# Fitting a nanobody to a Bacteroidota sorting domain

A methionine sits in the last strand of this target, with a lysine and a valine two places to either side and a proline-bearing loop nearby. The protein is a secretion system C-terminal sorting domain-containing protein from unclassified Bacteroidota, and the sequence may be just one domain of it. The binder is a 113-residue nanobody.

Target: MIVHPNPASSMLFVKLPGGLNALEIRITDIMGKHIQTISPQAAFSELSFPIQLENGLYFIEALNKTSILARQKIMIVK

Starting nanobody: DVQLVESGGGLVQPGGSLRLSCAASESIFSVDFMAWYRQGPGEQRELVAVINSGGSTNYADSVKGRFTISRDNAKNMVYLLMSNLRPEDTAVYYCNRDGSDPWGQGTQVTVSS

This is the structural model for those sequences.
């Protein structure tokens, strides 16, 4: 999965590999606590969205109905 | 396991410059993030600059345009070039990977006339 900018401040762009489609983006802290979910009306392979996160390390995950398609570390600094 | 040793701090006048160094005990070539944090008197430790393994950087708003983070993978070094220093930049500066233990001793930067 491509995620940029990383390190990020206020916006993220994600692109899934191999034409995979996701239903949602989930952001968690390093302990796995749910922080933010982005669920567009349709499945997507690319998405841009705003974020409002405190500085630190997070995981970003792309999901379909049944599984995590991709997972990646992101660092927020603002 | 990885030891990070900060150096290069000192006393500097407002408007001055310093270059901080962070020596890593192991290769940092594939480490996802290297970062500089600082902790001022009576304050919480705050993130000021981050560089990823590909060389992409970002900065806290308070230091943008004045600080530059860089890395030298061949020497296992991370640097923070600080320019146009202000009294509010006075802090102990720490190098870290992801904001977790363990932390080094840090290096003191004091900006005062």
């Amino acid at each position: 999965m491509i995620v940029h900018p990383n390190p990020a401040s206020s916006m993220l762009f994600v692109k899934l590999p191999g034409g995979l489609n996701a239903l949602e983006i989930r952001i968690t802290d390093i302990m796995g606590k749910h922080i933010q979910t982005i669920s567009p009306q349709a499945a997507f392979s690319e998405l841009s969205f705003p974020i409002q996160l405190e500085n630190g390390l997070y995981f970003i995950e792309a999901l379909n109905k049944t599984s995590i398609l991709a997972r990646q570390k992101i660092m927020i600094v603002k | 396991d990885v030891q990070l040793v900060e150096s290069g701090g000192g006393l500097v006048q407002p408007g001055g410059s310093l270059r901080l160094s962070c020596a890593a005990s192991e290769s940092i070539f594939s480490v996802d993030f290297m970062a500089w944090y600082r902790q001022g008197p009576g304050e919480q430790r705050e993130l000021v600059a981050v560089i990823n393994s590909g060389g992409s950087t970002n900065y806290a708003d308070s230091v943008k345009g004045r600080f530059t983070i860089s890395r030298d993978n061949a020497k296992n070094m991370v640097y923070l070039l600080m320019s146009n220093l202000r009294p509010e930049d006075t802090a102990v500066y720490y190098c870290n990977r992801d904001g977790s233990d363990p932390w080094g001793q840090g290096t003191q930067v004091t900006v005062s006339s």

Numbering runs sequentially along each chain, without an antibody scheme. All structures and binding effects here are model predictions, and experiments might show something different.

At the start, the nanobody's F33, L47 and V50 gather around that methionine, target M75. Binder D32 forms a salt bridge with target K73, while binder N52 and N58 hydrogen-bond to the backbone of target N6 and P7, respectively. Each design edits the running best and is compared with it.

## Y59→R

Y59→R, in CDR2, is predicted to be harmless, ranking about level with the start. The tyrosine only grazes target V77 and K78, and arginine grazes V77 alone, so there seems little to lose. Binder D61 gains contact with K78, but the edit is not kept.

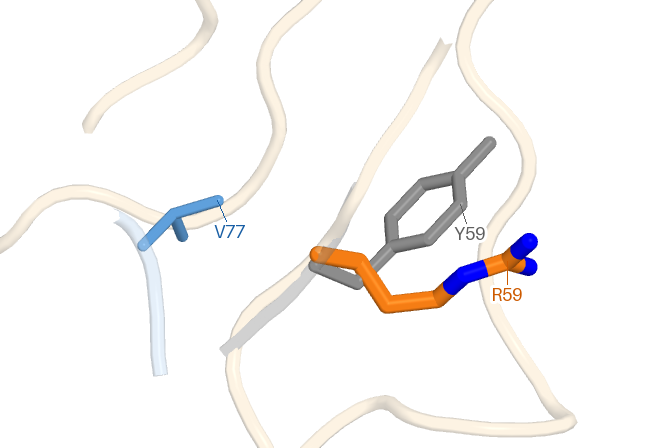
Y59→R beside target V77, with the old side chain gray, the new one orange and target residues blue. Here and below, any dashes link polar atoms that lie close in one sampled model; a bond that most other predictions lack is treated as absent in the text.

## T57→S

With T57→S in CDR2, the design ranks higher and becomes the running best. Serine keeps threonine's hydroxyl and drops its methyl group. Both merely brush target P7, so the contacts don't explain the gain.

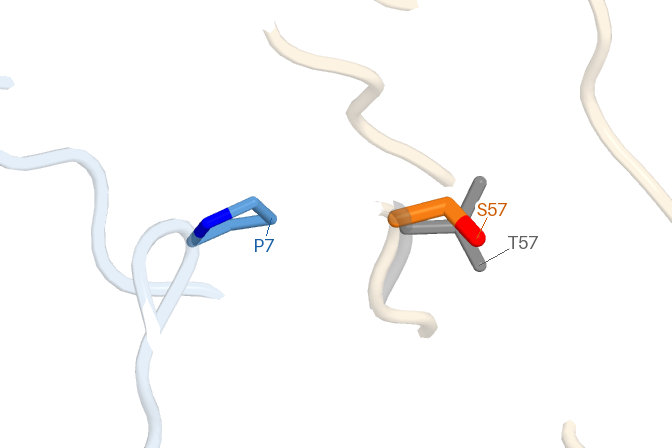
T57→S beside target P7.

## F33→Y and V50→S

Together, F33→Y in CDR1 and V50→S in CDR2 rank far lower, with no reliable binding pose. F33 had rested against target N6, L57, K73, I74 and M75, and V50 against P7, M75 and V77. Both edits bring a hydroxyl to a largely nonpolar patch, though this pair cannot apportion blame.

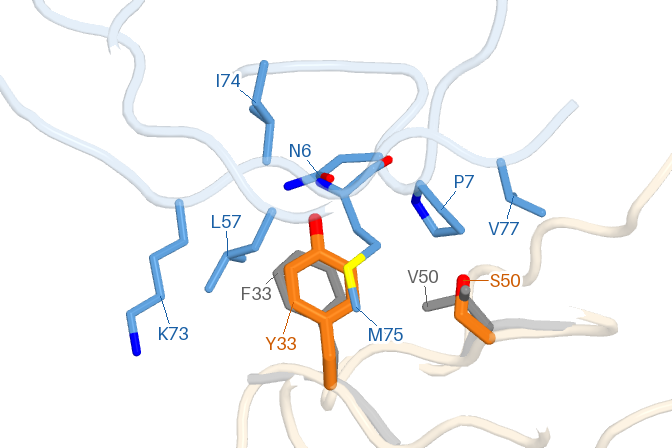
F33→Y and V50→S laid onto the earlier pose, with target N6, P7, L57, K73, I74, M75 and V77.

## Y59→R with S57 in place

Y59→R again makes no real difference to the ranking and is set aside. Arginine still only skims target V77. Framework residue L47 gains contact with target N55, while binder N58 loses its hydrogen bond to target P7.

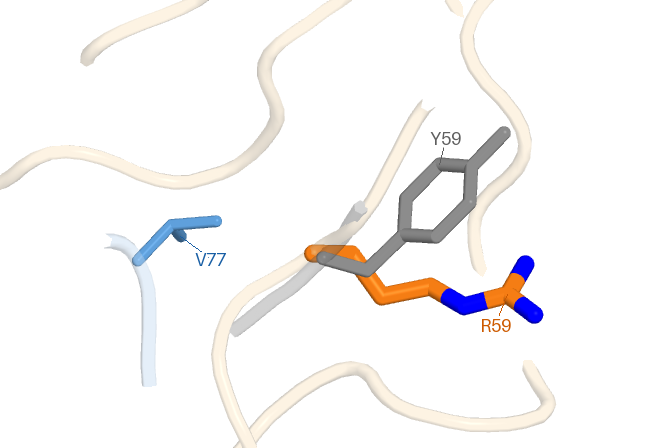
Y59→R near target V77.

## F33→Y

On its own, F33→Y is predicted to be very harmful, and the nanobody finds no convincing placement. One added hydroxyl is therefore enough to undo the modelled fit. The ring's seat by target L57, I74 and M75 may lack the room or the hydrogen-bond partner that tyrosine needs.

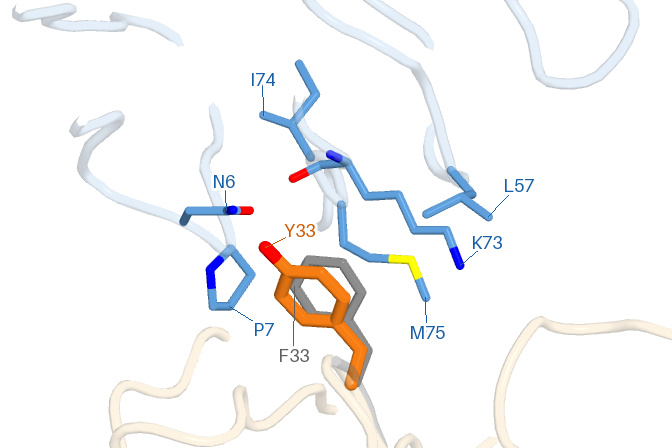
F33→Y laid onto the earlier pose, among target N6, P7, L57, K73, I74 and M75.

## D32→R and S56→A

The combination of D32→R in CDR1 and S56→A in CDR2 ranks far lower and leaves the pose uncertain. D32 had paired with target K73, whereas S56 barely reached target N6 and P7. Putting a positive charge opposite the lysine is the likelier problem, but neither edit is isolated.

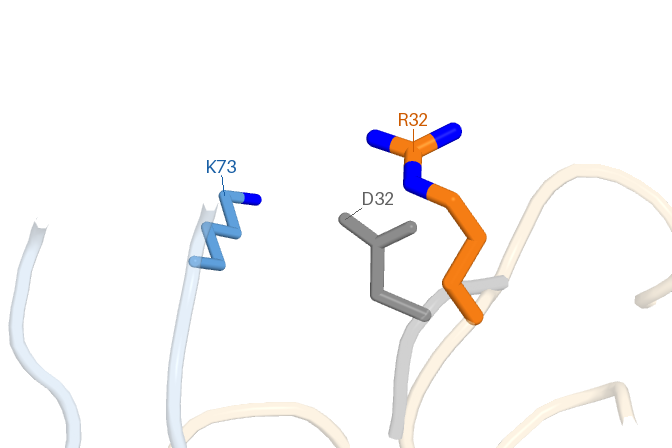
D32→R laid onto the earlier pose, beside target K73.

## N58→S

N58→S, in CDR2, ranks far lower, with no dependable pose. Asparagine had hydrogen-bonded to the backbone of target P7 and nestled against P7 and V77. The shorter serine may be unable to reproduce that fit, although the contacts alone don't establish the cause.

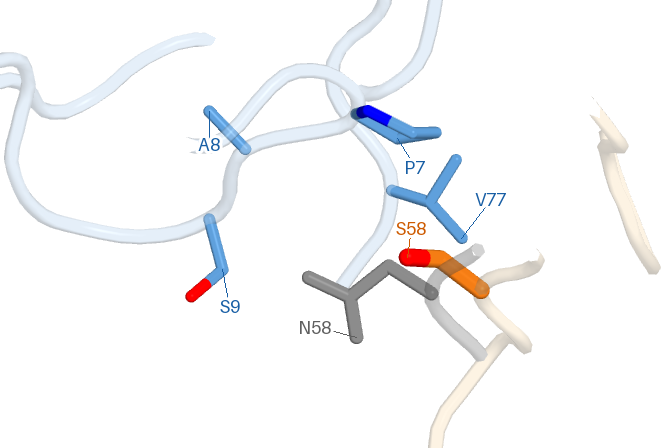
N58→S with target P7, A8, S9 and V77.

## D98→Y

In CDR3, D98→Y is predicted to be very harmful, and no credible complex emerges. The aspartate had only light contact with target L57 and M75. A bulky ring may crowd that spot, and the edit also removes a negative charge near target K73.

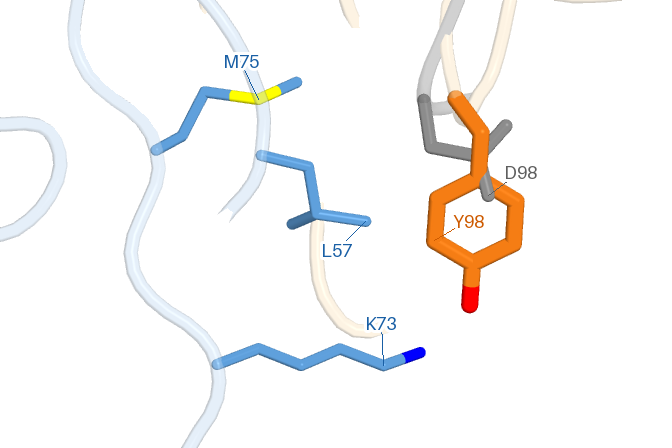
D98→Y laid onto the earlier pose, with target L57, K73 and M75.

## N58→F

The design with N58→F also ranks far lower and lacks a trustworthy pose. Phenylalanine cannot make asparagine's hydrogen bond to target P7, and may be too large for the space by P7 and V77. Neither a small hydroxyl nor a big ring stands in for the amide.

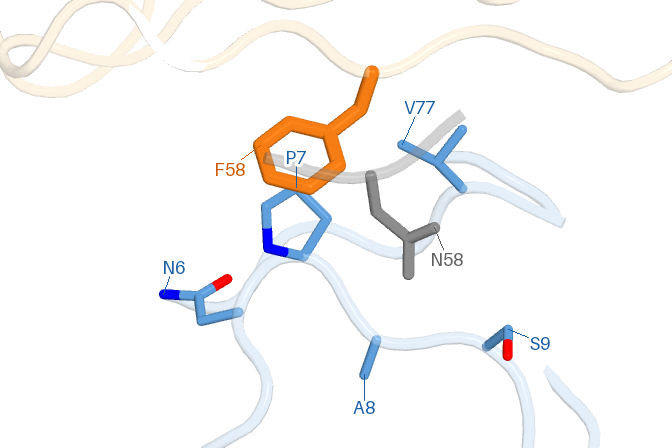
N58→F with target N6, P7, A8, S9 and V77.

## Y59→W

Y59→W ranks lower. Tryptophan just touches target V77, giving up tyrosine's faint contact with K78, and binder N58 loses its hydrogen bond to target P7. That bond also vanished with Y59→R at no evident cost, so its loss is not a sufficient explanation.

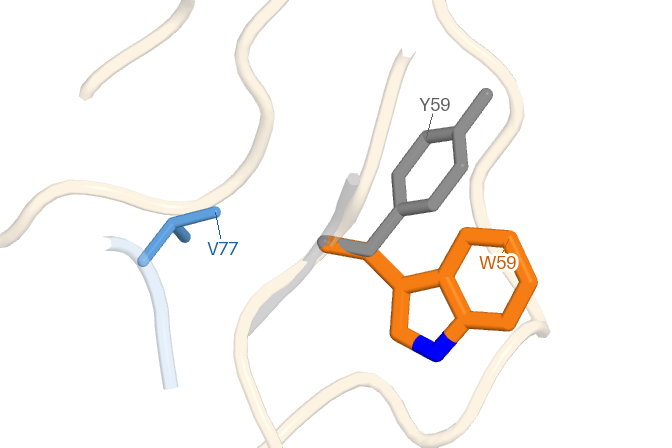
Y59→W beside target V77.

## V50→A

Trimming a side chain with V50→A is predicted to be harmless, though the running best keeps valine. Alanine still meets target P7 and M75, but both it and binder N58 lose their packing against target V77. New contacts may compensate: binder F33 reaches target P7, and binder L47 reaches target N55.

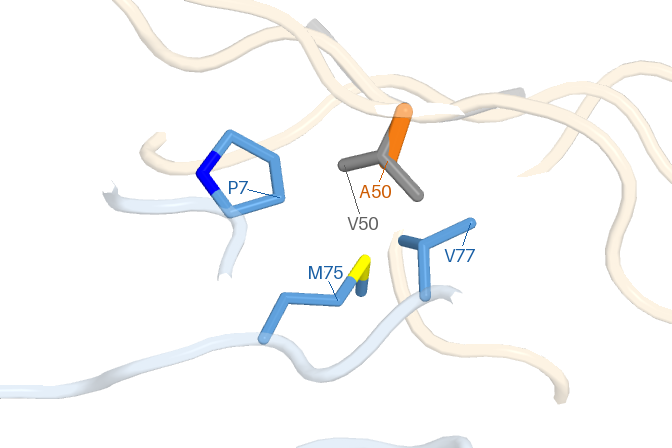
V50→A with target P7, M75 and V77.

## S56→D and N58→G

Paired in CDR2, S56→D and N58→G are predicted to be helpful, and both enter the running best. Aspartate brushes target N6 and P7 much as serine did. Glycine gives up the hydrogen bond to P7 and only skims P7 and V77, while binder L47 gains target N55.

That hydrogen bond is evidently dispensable here. Glycine might let the loop settle in a way that serine and phenylalanine cannot, or the new negative charge might help. Neither edit can be credited separately.

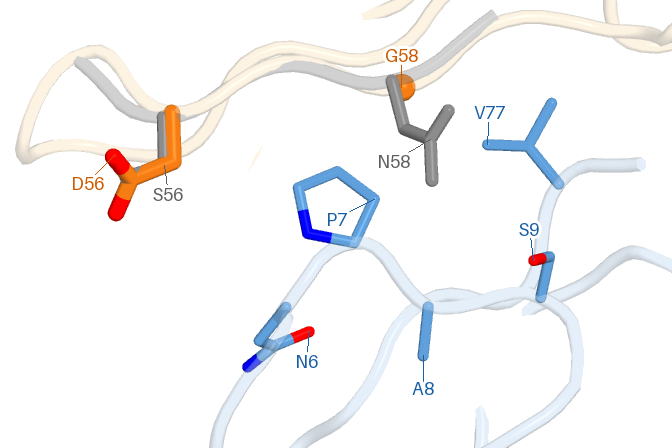
S56→D and N58→G with target N6, P7, A8, S9 and V77.

## Y59→R with D56 and G58 in place

Next to the altered loop, Y59→R leaves the ranking essentially unchanged and is not adopted. Arginine grazes target V77 and K78 just as tyrosine does, consistent with a position at the rim of the interface.

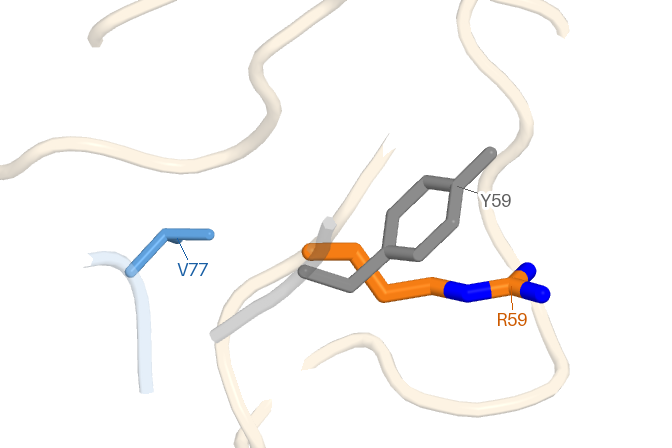
Y59→R next to target V77.

## V50→N and N52→G

V50→N with N52→G, both in CDR2, ranks far lower and yields no well-defined pose. The first puts a polar amide where valine met target P7, M75 and V77. The second removes the side chain at a position that hydrogen-bonded to the backbone of target N6. Either could be responsible.

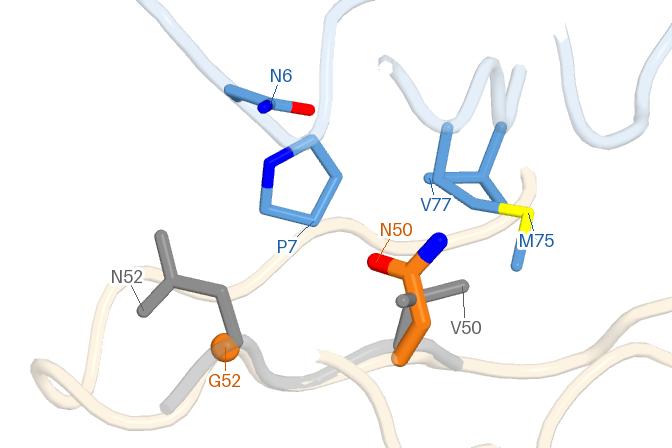
V50→N and N52→G laid onto the earlier pose, with target N6, P7, M75 and V77.

## S57→A

The binder edit S57→A is predicted to be harmless, and serine stays. Both side chains make only glancing contact with target P7, which suggests that the hydroxyl contributes little.

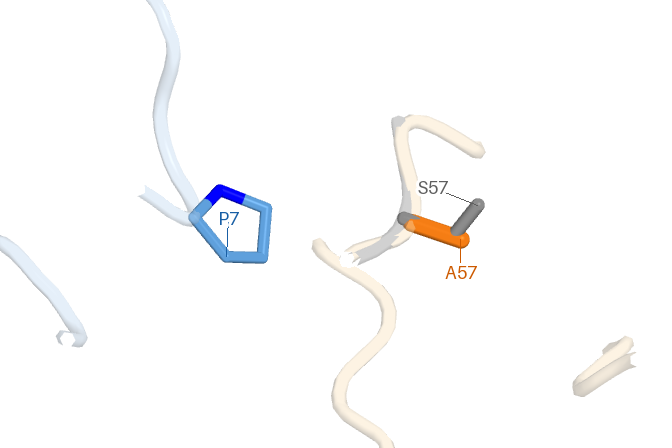
S57→A beside target P7.

## D56→K

Reversing a charge with D56→K ranks far lower. Lysine actually presses against target P7, where aspartate only brushed N6 and P7, so closer contact is no guarantee of a better design. A long, positive side chain may suit this edge poorly, but the contacts don't show why.

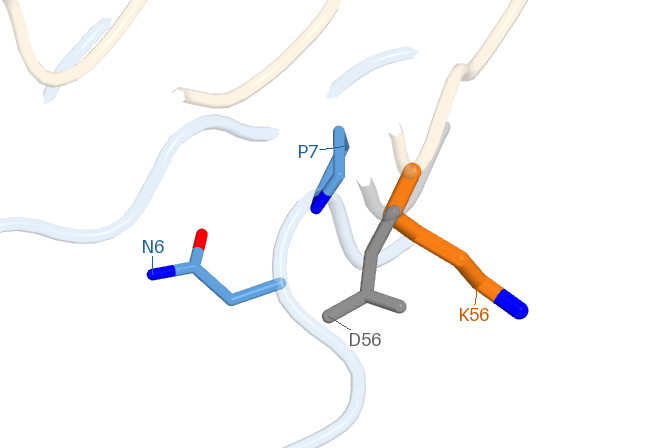
D56→K with target N6 and P7.

## F33→L and Y59→L

F33→L and Y59→L are jointly predicted to be harmful. L33 keeps target N6 and M75 but loses L57, K73 and I74, while L59 remains marginal by target V77 and K78. The salt bridge to K73 passes from binder D32 to D98, binder A35 meets M75, and binder D61 gains a backbone hydrogen bond with K78. The ring's lost coverage plausibly outweighs these gains, though the two edits are not separated.

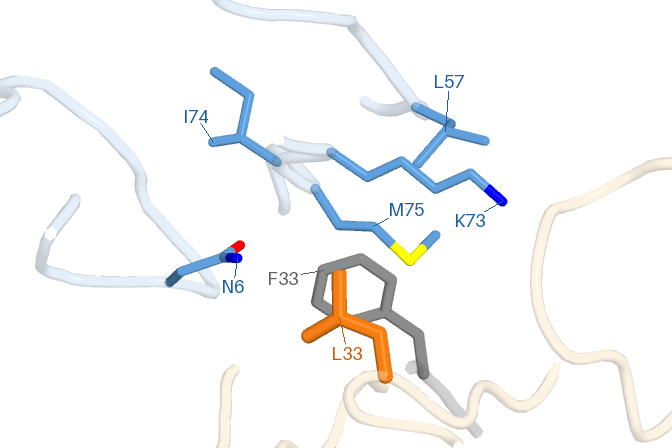
F33→L with target N6, L57, K73, I74 and M75.

## D98→E

D98→E ranks higher and becomes the running best. Glutamate keeps aspartate's contact with target L57 and, being one carbon longer, also forms a salt bridge with target K73. The lysine now has two acidic partners, binder D32 and E98. This probably explains the gain, which comes even as binder D61 loses contact with target K78.

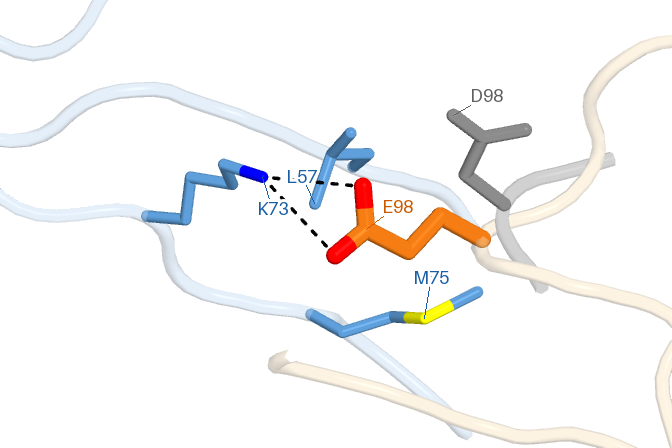
D98→E with target L57, K73 and M75.

## D32→Q and N52→H

With D32→Q and N52→H, the design ranks lower. Neutral glutamine loses the salt bridge and scarcely touches target K73. Histidine loses the hydrogen bond to target N6, only grazing N6 and P7. Two polar links disappear together, so their individual costs are unknown.

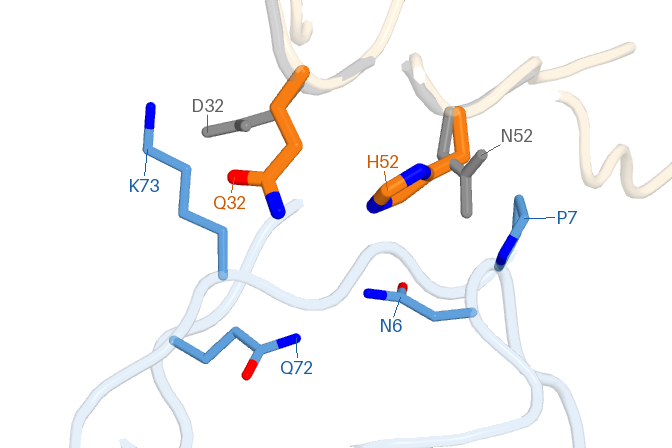
D32→Q and N52→H with target N6, P7, Q72 and K73.

## The final design

The best design overall carries S56→D, T57→S, N58→G and D98→E. It ranks far higher than the start, and its interface is predicted with confidence.

Final nanobody: DVQLVESGGGLVQPGGSLRLSCAASESIFSVDFMAWYRQGPGEQRELVAVINSGGDSGYADSVKGRFTISRDNAKNMVYLLMSNLRPEDTAVYYCNREGSDPWGQGTQVTVSS

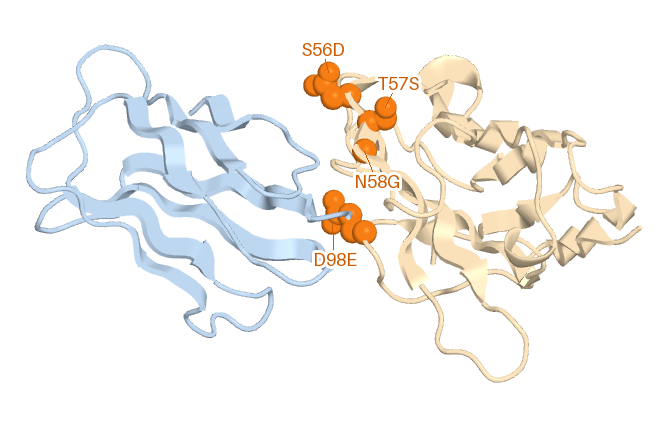
The final complex, with the target pale blue, the binder pale orange and side chains that differ from the start as orange spheres.

## What this target wants

The predictions favor a nonpolar cluster over target M75: phenylalanine at binder position 33, leucine at 47 (never varied) and a small hydrophobic residue at 50, either valine or alanine. Around it, they favor acids at binder 32 and 98 facing target K73, with glutamate giving the extra reach at 98. Asparagine at binder 52, bonded to the backbone of target N6, appears worth keeping, though it was only changed alongside other edits.

At the binder's CDR2 edge, the modelled preference is for D56 and G58 as a pair, with serine or alanine at 57. Position 59 accepts tyrosine or arginine. The predictions argue against tyrosine at binder 33 or 98, lysine at 56, serine or phenylalanine at 58 and tryptophan at 59. On evidence from paired edits only, they also discourage polar residues at 50 and giving up the acid at 32.